Mutating a minibinder against a Hymenobacter DUF1871 protein

The target is a DUF1871 domain-containing protein from Hymenobacter.

Target sequence: MVTLTEHLFTQVNAVLAEWNPIGVPDGPAQDEYQPYVAIVVETWNRSRDVEAALVWVYTQPLGYDINPAFSRATRRFASQLNQLLQAQEGA

Starting binder sequence: SLKEFLKRKREELIEEYKKRSKDPIIRKVIKIQRKAIAAATVARMRGGVEEAIAKIRELISELPSEASEEDIERARKMMEEIIEELKAQ

Predicted complex (target, then binder):
């Protein structure tokens, strides 16, 4: 189980901003996905299925349909989040 | 629907940012509008409609006085539309 500290928030947000599935410009990308950081951490603590959290964010609050390019990118960024969150439990 | 309304507004702000992001005052106005969309998005998915409305009203009061009257009015009107959409849920 991990606690959502300000440091962890910043680290998770940086990954979500890089993921940037709706393609907002770089400045806005730093803010666009902040509301979803807690959802990612909560999903990790509940089930470890961060990829499902990212798919949920894209389809439900953001309102888009998945496609193969989205799925490939999302699998990659979910892997990055898994590594980050696993390291936090080691800390 | 609130989901489609917010998606449309989000896309409009992305395009406005691309056109006007050289102006730091406009960047501030757009950021406030994006925060209002984010508050409404969270309320749609997790509840807390009255809290989101209060947050959006606070955001309206934060619109920079340095912006033109036209830009302030346009941003305020959009954010008030979000409030009305939240109330209609």
């Amino acid at each position: 189980m991990v606690t959502l500290t300000e440091h962890l928030f910043t680290q998770v947000n940086a990954v979500l901003a890089e993921w940037n599935p709706i393609g907002v410009p770089d400045g806005p990308a730093q803010d666009e996905y902040q509301p979803y950081v807690a959802i990612v951490v909560e999903t990790w603590n509940r089930s470890r299925d961060v990829e499902a959290a990212l798919v949920w964010v894209y389809t439900q609050p953001l309102g888009y349909d998945i496609n193969p390019a989205f799925s490939r990118a999302t699998r990659r960024f979910a892997s990055q989040l898994n590594q980050l969150l696993q390291a936090q439990e080691g800390a | 629907s609130l989901k489609e309304f917010l998606k449309r507004k989000r896309e409009e702000l992305i395009e406005e940012y691309k056109k006007r992001s050289k102006d730091p005052i406009i960047r501030k106005v757009i950021k406030i509008q994006r925060k209002a969309i984010a508050a409404a998005t969270v309320a749609r998915m997790r509840g807390g409609v009255e809290e989101a409305i209060a947050k959006i009203r606070e955001l309206i009061s934060e619109l920079p006085s340095e912006a033109s009257e036209e830009d302030i009015e346009r941003a305020r009107k959009m954010m008030e539309e979000i409030i009305e959409e939240l109330k209609a849920q």

Every structure and outcome described here is a computed prediction, and none comes from measurement.

1. What does K18P/M45L do, with a mutation in each of the binder's first two helices? Result: The variant ranks about level with the starting design, which remains the current lead. Binder K18 rests against target P25, whereas proline only grazes it. Binder M45 lies against target W56, Q60 and P61, and the shorter leucine keeps only P61. Meanwhile, binder I14 picks up target I22. The lost packing may matter little in this pose, or the new contact may offset it.

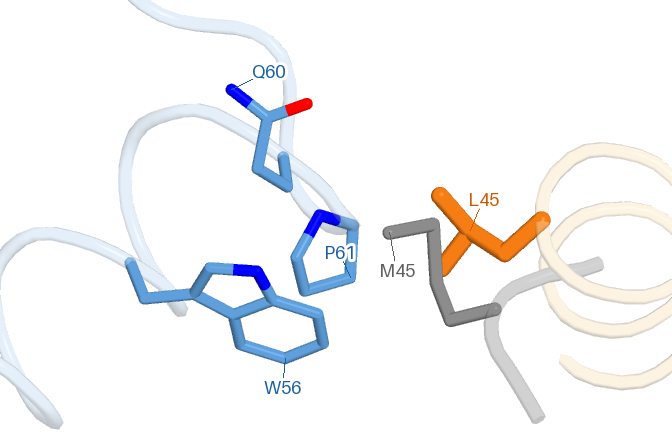
Binder M45L beside target W56, Q60 and P61, with the old side chain gray, the new one orange and the target's residues blue. Each close-up shows one of several predicted models, with close polar atoms joined by dashes; the text goes by what most predictions agree on, which may be fewer bonds.

2. How does the binder respond to L6I in helix 1 together with K35E in helix 2? Result: A predicted gain, and L6I/K35E is carried forward in the current lead. Neither position touches the target steadily, before or after. Elsewhere, binder R44, already hydrogen-bonded to the backbone of target Q60, now also bonds to that of P61. The effect may be an indirect shift in how the helices sit, and cannot be assigned to either mutation alone.

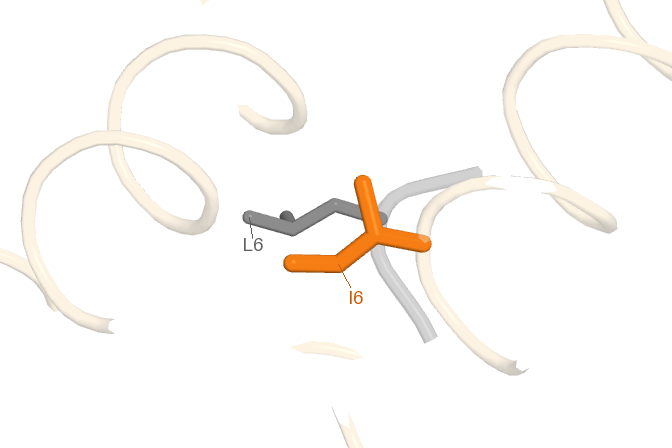
Binder L6I, with no target residue near enough to draw.

3. What follows from S21A/I26A, in the binder's connecting loop and helix 2? Result: The pair is expected to reduce affinity and is dropped. Neither the old residues nor the alanines make lasting contact with the target, so the interface offers no explanation for the loss.

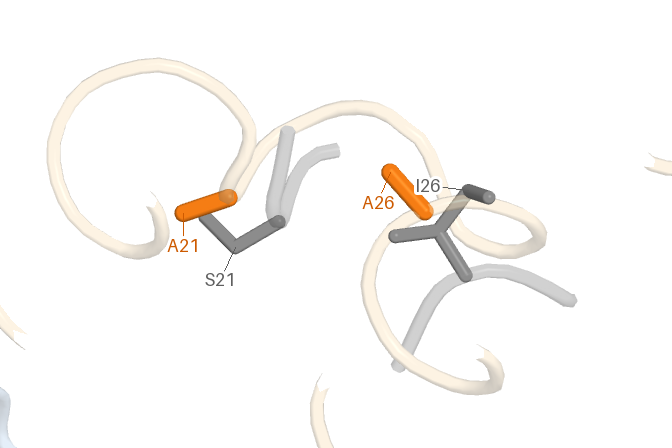
Binder S21A and I26A, with no target residue within drawing range.

4. How does K7H/Y17D, both in binder helix 1, compare with the current lead? Result: It ranks far lower and is discarded. In the current lead, binder K7 lies against target Y64, and binder Y17 against target P25 and P28. The variant cannot be placed reliably, so its contacts are unknown. Aromatic rings stack well on prolines, and a small, charged aspartate is probably a poor substitute, though histidine may also miss the reach of lysine.

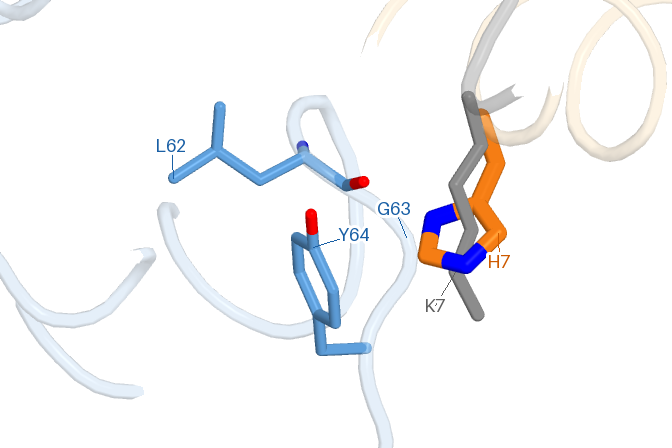
Binder K7H near target L62, G63 and Y64.

5. What is the effect of E11Y in binder helix 1 with K31R in helix 2? Result: A large predicted loss, leaving the current lead in place. Binder E11 hydrogen-bonds to target Y64, but tyrosine finds no stable partner. Binder K31 forms a salt bridge with target D31, which arginine hardly reaches despite having the same charge. Both polar links give way, and either could account for the decline.

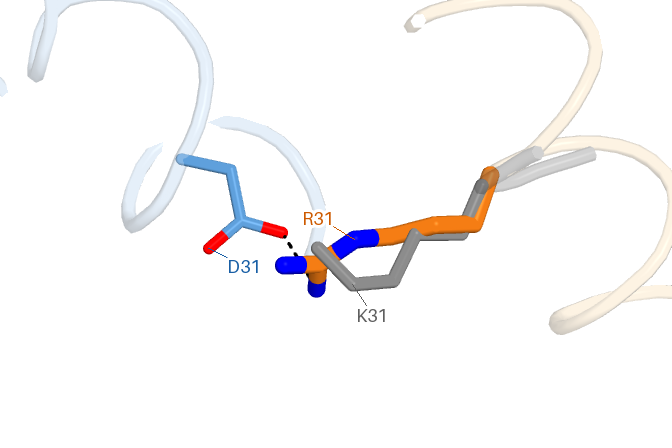
Binder K31R and target D31.

6. What happens with I26A/E35Q, both in binder helix 2? Result: The variant is inferior by the score and is not kept. Both positions lack a persistent target contact in either form, although binder M45 loses its packing against target Q60. This step and step 3 share I26A, but its partners differ, and the contacts say little about the cause.

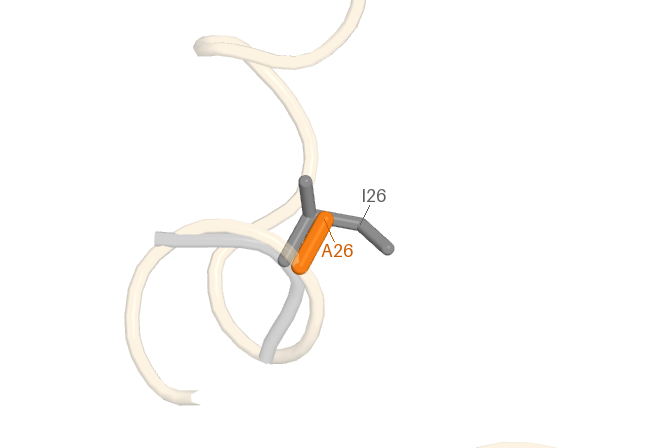
Binder I26A, too far from the target for any of its residues to be drawn.

7. How does the binder fare with K7R in helix 1 and R44A in helix 2? Result: The pair is predicted to diminish binding sharply and is set aside. Arginine at binder position 7 still lies against target Y64. Alanine at 44, however, gives up the hydrogen bonds to the backbone of target Q60 and P61 and puts nothing in their place. Binder K3 also loses target G63, and binder M45 loses target Q60. The shortened side chain at 44 is a plausible cause, but K7R may contribute.

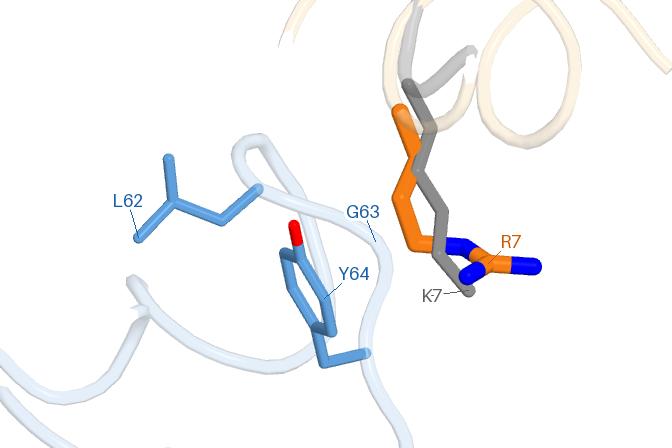
Binder K7R near target L62, G63 and Y64.

8. What comes of R34L/R44I, which makes two arginines in binder helix 2 hydrophobic? Result: The variant ranks much lower, and the current lead stands. Binder R34 forms salt bridges with target D31 and E32, packs against target P28 and hydrogen-bonds to its backbone. Leucine retains only the packing. Isoleucine at binder position 44 loses the backbone bonds and just brushes target P61. Binder K3 trades target G63 for a bond to the Q60 backbone, and binder R10 meets target I22, while binder K18 and M45 slip off target P25 and Q60, respectively. Binder E35 also ends up near the like-charged target D31, suggesting that this acidic patch needs a positive partner.

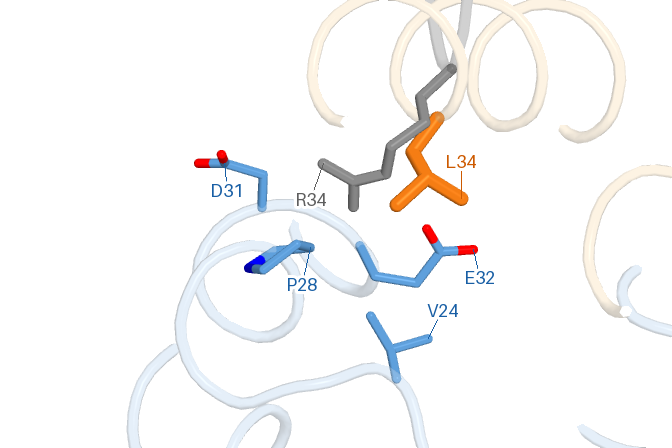
Binder R34L with target V24, P28, D31 and E32.

9. Where does I26A/R44M, both in binder helix 2, leave the design? Result: A large predicted gain, so both mutations join L6I/K35E in the current lead. Binder position 26 still makes no regular target contact. M44 exchanges arginine's backbone hydrogen bonds for packing against target P61. Binder T41 moves from target P61 to Y36, and binder M45 leaves target Q60 and gains Y36 and I39. A long, flexible, nonpolar side chain may let the helix settle into this hydrophobic patch in a way that alanine and branched isoleucine do not. Since I26A appears in the losses of steps 3 and 6, R44M is the likelier source, though it is not tested alone.

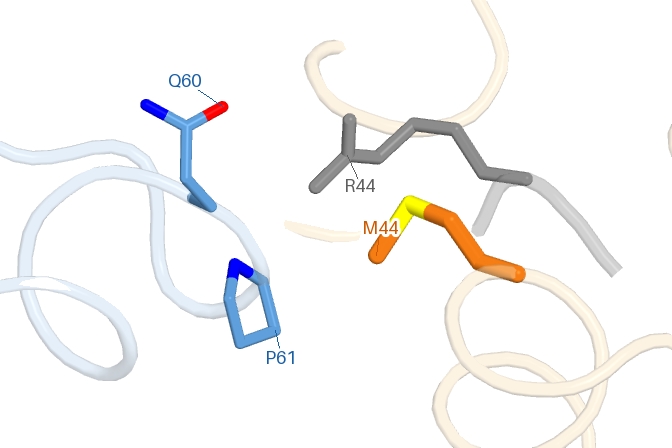
Binder R44M beside target Q60 and P61.

10. What does K7R/E11K do to these neighbors one turn apart on binder helix 1? Result: The pair is expected to reduce affinity greatly and is rejected. In the current lead, binder K7 hydrogen-bonds to the backbone of target G63 and lies against G63 and Y64. Arginine holds on to G63 but loses Y64. Lysine at binder position 11 cannot accept a hydrogen bond as glutamate does, and it also leaves target Y64. Losing hold of this tyrosine from both positions probably explains the drop.

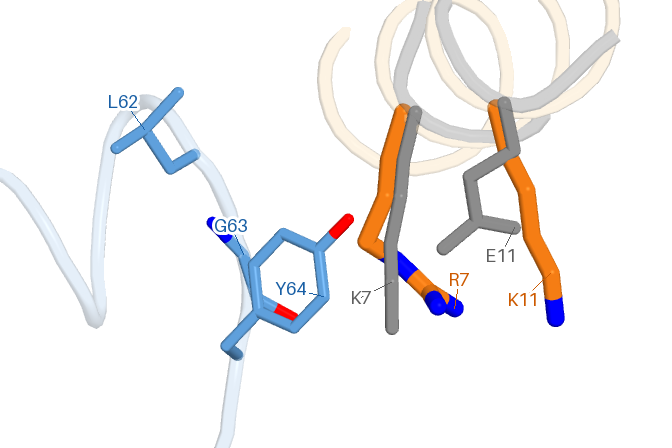
Binder K7R and E11K near target L62, G63 and Y64.

11. How does R10E in binder helix 1 combine with M45I in helix 2? Result: The variant is far inferior by the score and goes no further. Binder R10 forms a salt bridge with target E32, hydrogen-bonds to the backbone of target P61 and L62, and rests on L62. Binder M45 spans target P35, Y36, I39, W56 and P61. No dependable pose emerges for the variant. Glutamate would be expected to repel target E32, and isoleucine may be too short to fill methionine's place.

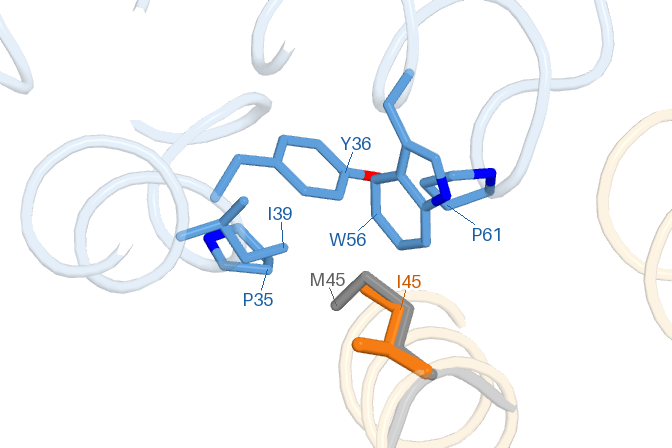
Binder M45I, laid onto the earlier design's pose, with target P35, Y36, I39, W56 and P61.

12. What is the outcome of K3A/R10H in binder helix 1? Result: A steep predicted loss, so the current lead is unchanged. Binder K3 lies along target Q60 and G63, which alanine is probably too small to reach. Histidine at binder position 10 is shorter than arginine and mostly uncharged, so it seems unlikely to bridge target E32 and the P61 and L62 backbone. These are inferences from the current lead, because the variant's placement is uncertain.

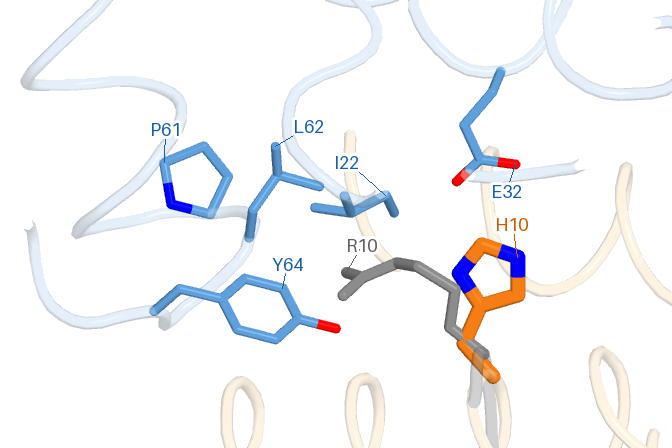
Binder R10H, overlaid on the earlier design's pose, with target I22, E32, P61, L62 and Y64.

13. What about K7W/E11K, again in binder helix 1? Result: It ranks far below the current lead and is not adopted. Tryptophan at binder position 7 packs against target G63 and Y64 but lacks lysine's bond to the G63 backbone. Binder K11 only skims target Y64, without the hydrogen bond that E11 makes. Binder K3 gains a hydrogen bond to target Q60, yet neither this nor the aromatic packing appears to compensate.

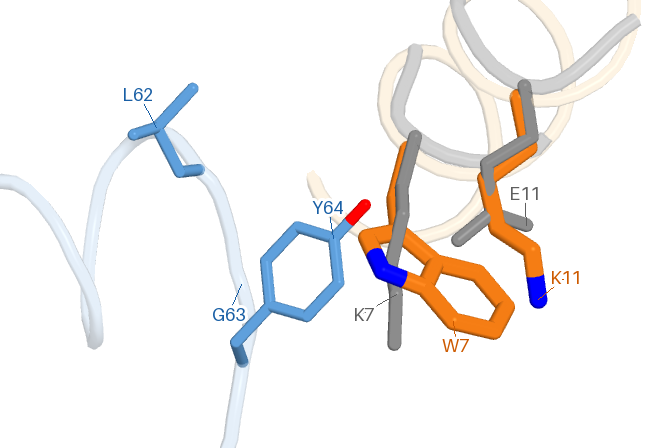
Binder K7W and E11K near target L62, G63 and Y64.

14. How does the binder take Y17N in helix 1 with V42L in helix 2? Result: These mutations are predicted to diminish binding greatly, and neither is retained. Binder Y17 covers target P25 and P28, while binder V42 is only in faint contact with target P35. The variant's pose is too uncertain to read. As in step 4, losing the ring that faces the prolines is a likely cause, although the larger leucine could also crowd the interface.

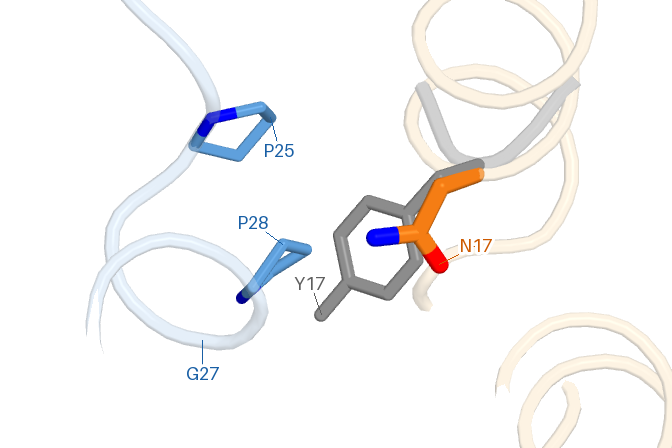
Binder Y17N, placed on the earlier design's pose, with target P25, G27 and P28.

15. What does K7V in binder helix 1 bring alongside M45L in helix 2? Result: A large predicted loss, and the current lead stays. Valine at binder position 7 loses the backbone hydrogen bond and makes only glancing contact with target L62, G63 and Y64. Leucine at binder position 45 keeps target Y36, W56 and P61 but loses P35 and I39. M45L is part of a neutral pair in step 1, so either K7V does most of the harm or methionine matters more now that it packs more widely.

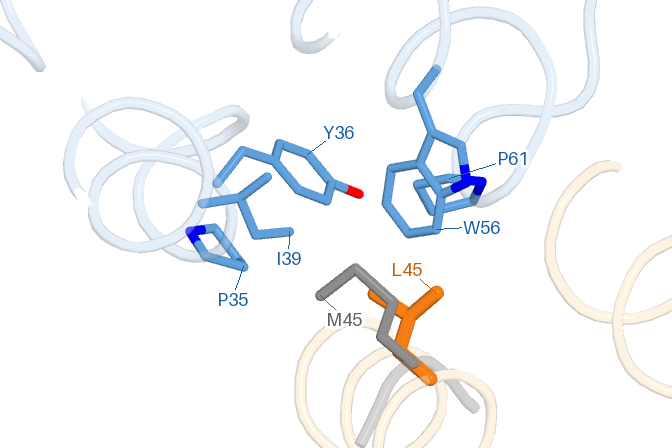
Binder M45L with target P35, Y36, I39, W56 and P61.

16. What is the effect of K3L/K7E at the start of binder helix 1? Result: The variant ranks much lower and is discarded. The binder's two lysines lie along target Q60, G63 and Y64, and the model finds no trustworthy pose without them. Glutamate cannot donate lysine's hydrogen bond to the target G63 backbone, and leucine has less reach. Both mutations also remove positive charge facing an acidic target, which may add to the loss.

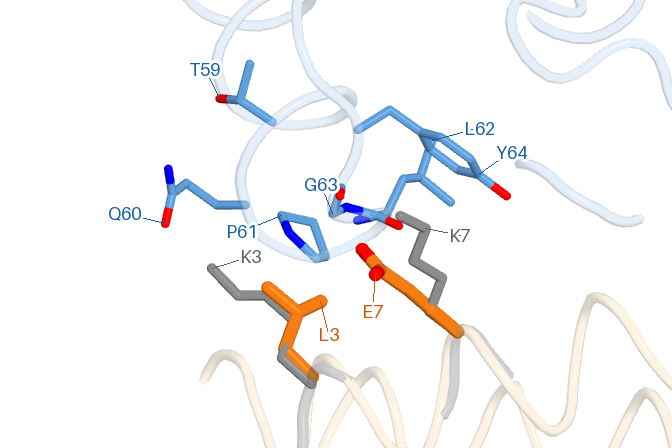
Binder K7E and K3L, laid onto the earlier design's pose, with target T59, Q60, P61, L62, G63 and Y64.

The best design overall comes from step 9 and carries L6I/I26A/K35E/R44M. It ranks far higher than the starting design, and its interface is predicted with confidence.

Final binder sequence: SLKEFIKRKREELIEEYKKRSKDPIARKVIKIQREAIAAATVAMMRGGVEEAIAKIRELISELPSEASEEDIERARKMMEEIIEELKAQ

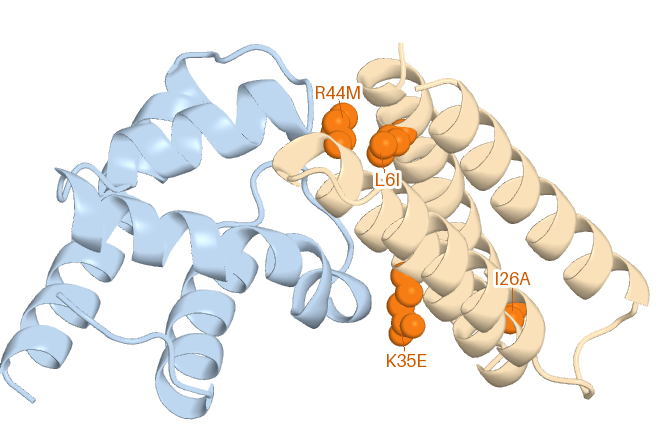
The whole final complex, with the target pale blue, the binder pale orange and the side chains that differ from the start as orange spheres.

What does this target want from a binder? Because the mutations come in pairs, each preference is an inference. The predictions favor long, flexible, nonpolar side chains on helix 2: M44 against target P61, and M45 across target P35, Y36, I39, W56 and P61, with binder T41 beside target Y36. Around this patch they favor positive charges, with binder R10, K31 and R34 facing target D31 and E32, and binder R46 facing target E42. Along helix 1 they favor lysines at 3 and 7 for the target's Q60 to Y64 stretch, a hydrogen-bond acceptor such as E11 for target Y64, and an aromatic ring at 17 for target P25 and P28. Binder I14 and K18 add packing on target V24 and P25.

The predictions argue against removing or reversing the positive charge at binder positions 10 and 34, placing small polar residues at 17, or using alanine or isoleucine at 44. Every variant that replaces binder K7 or E11 ranks far lower, even where arginine stands in for lysine, so matching the charge alone may not preserve the fit.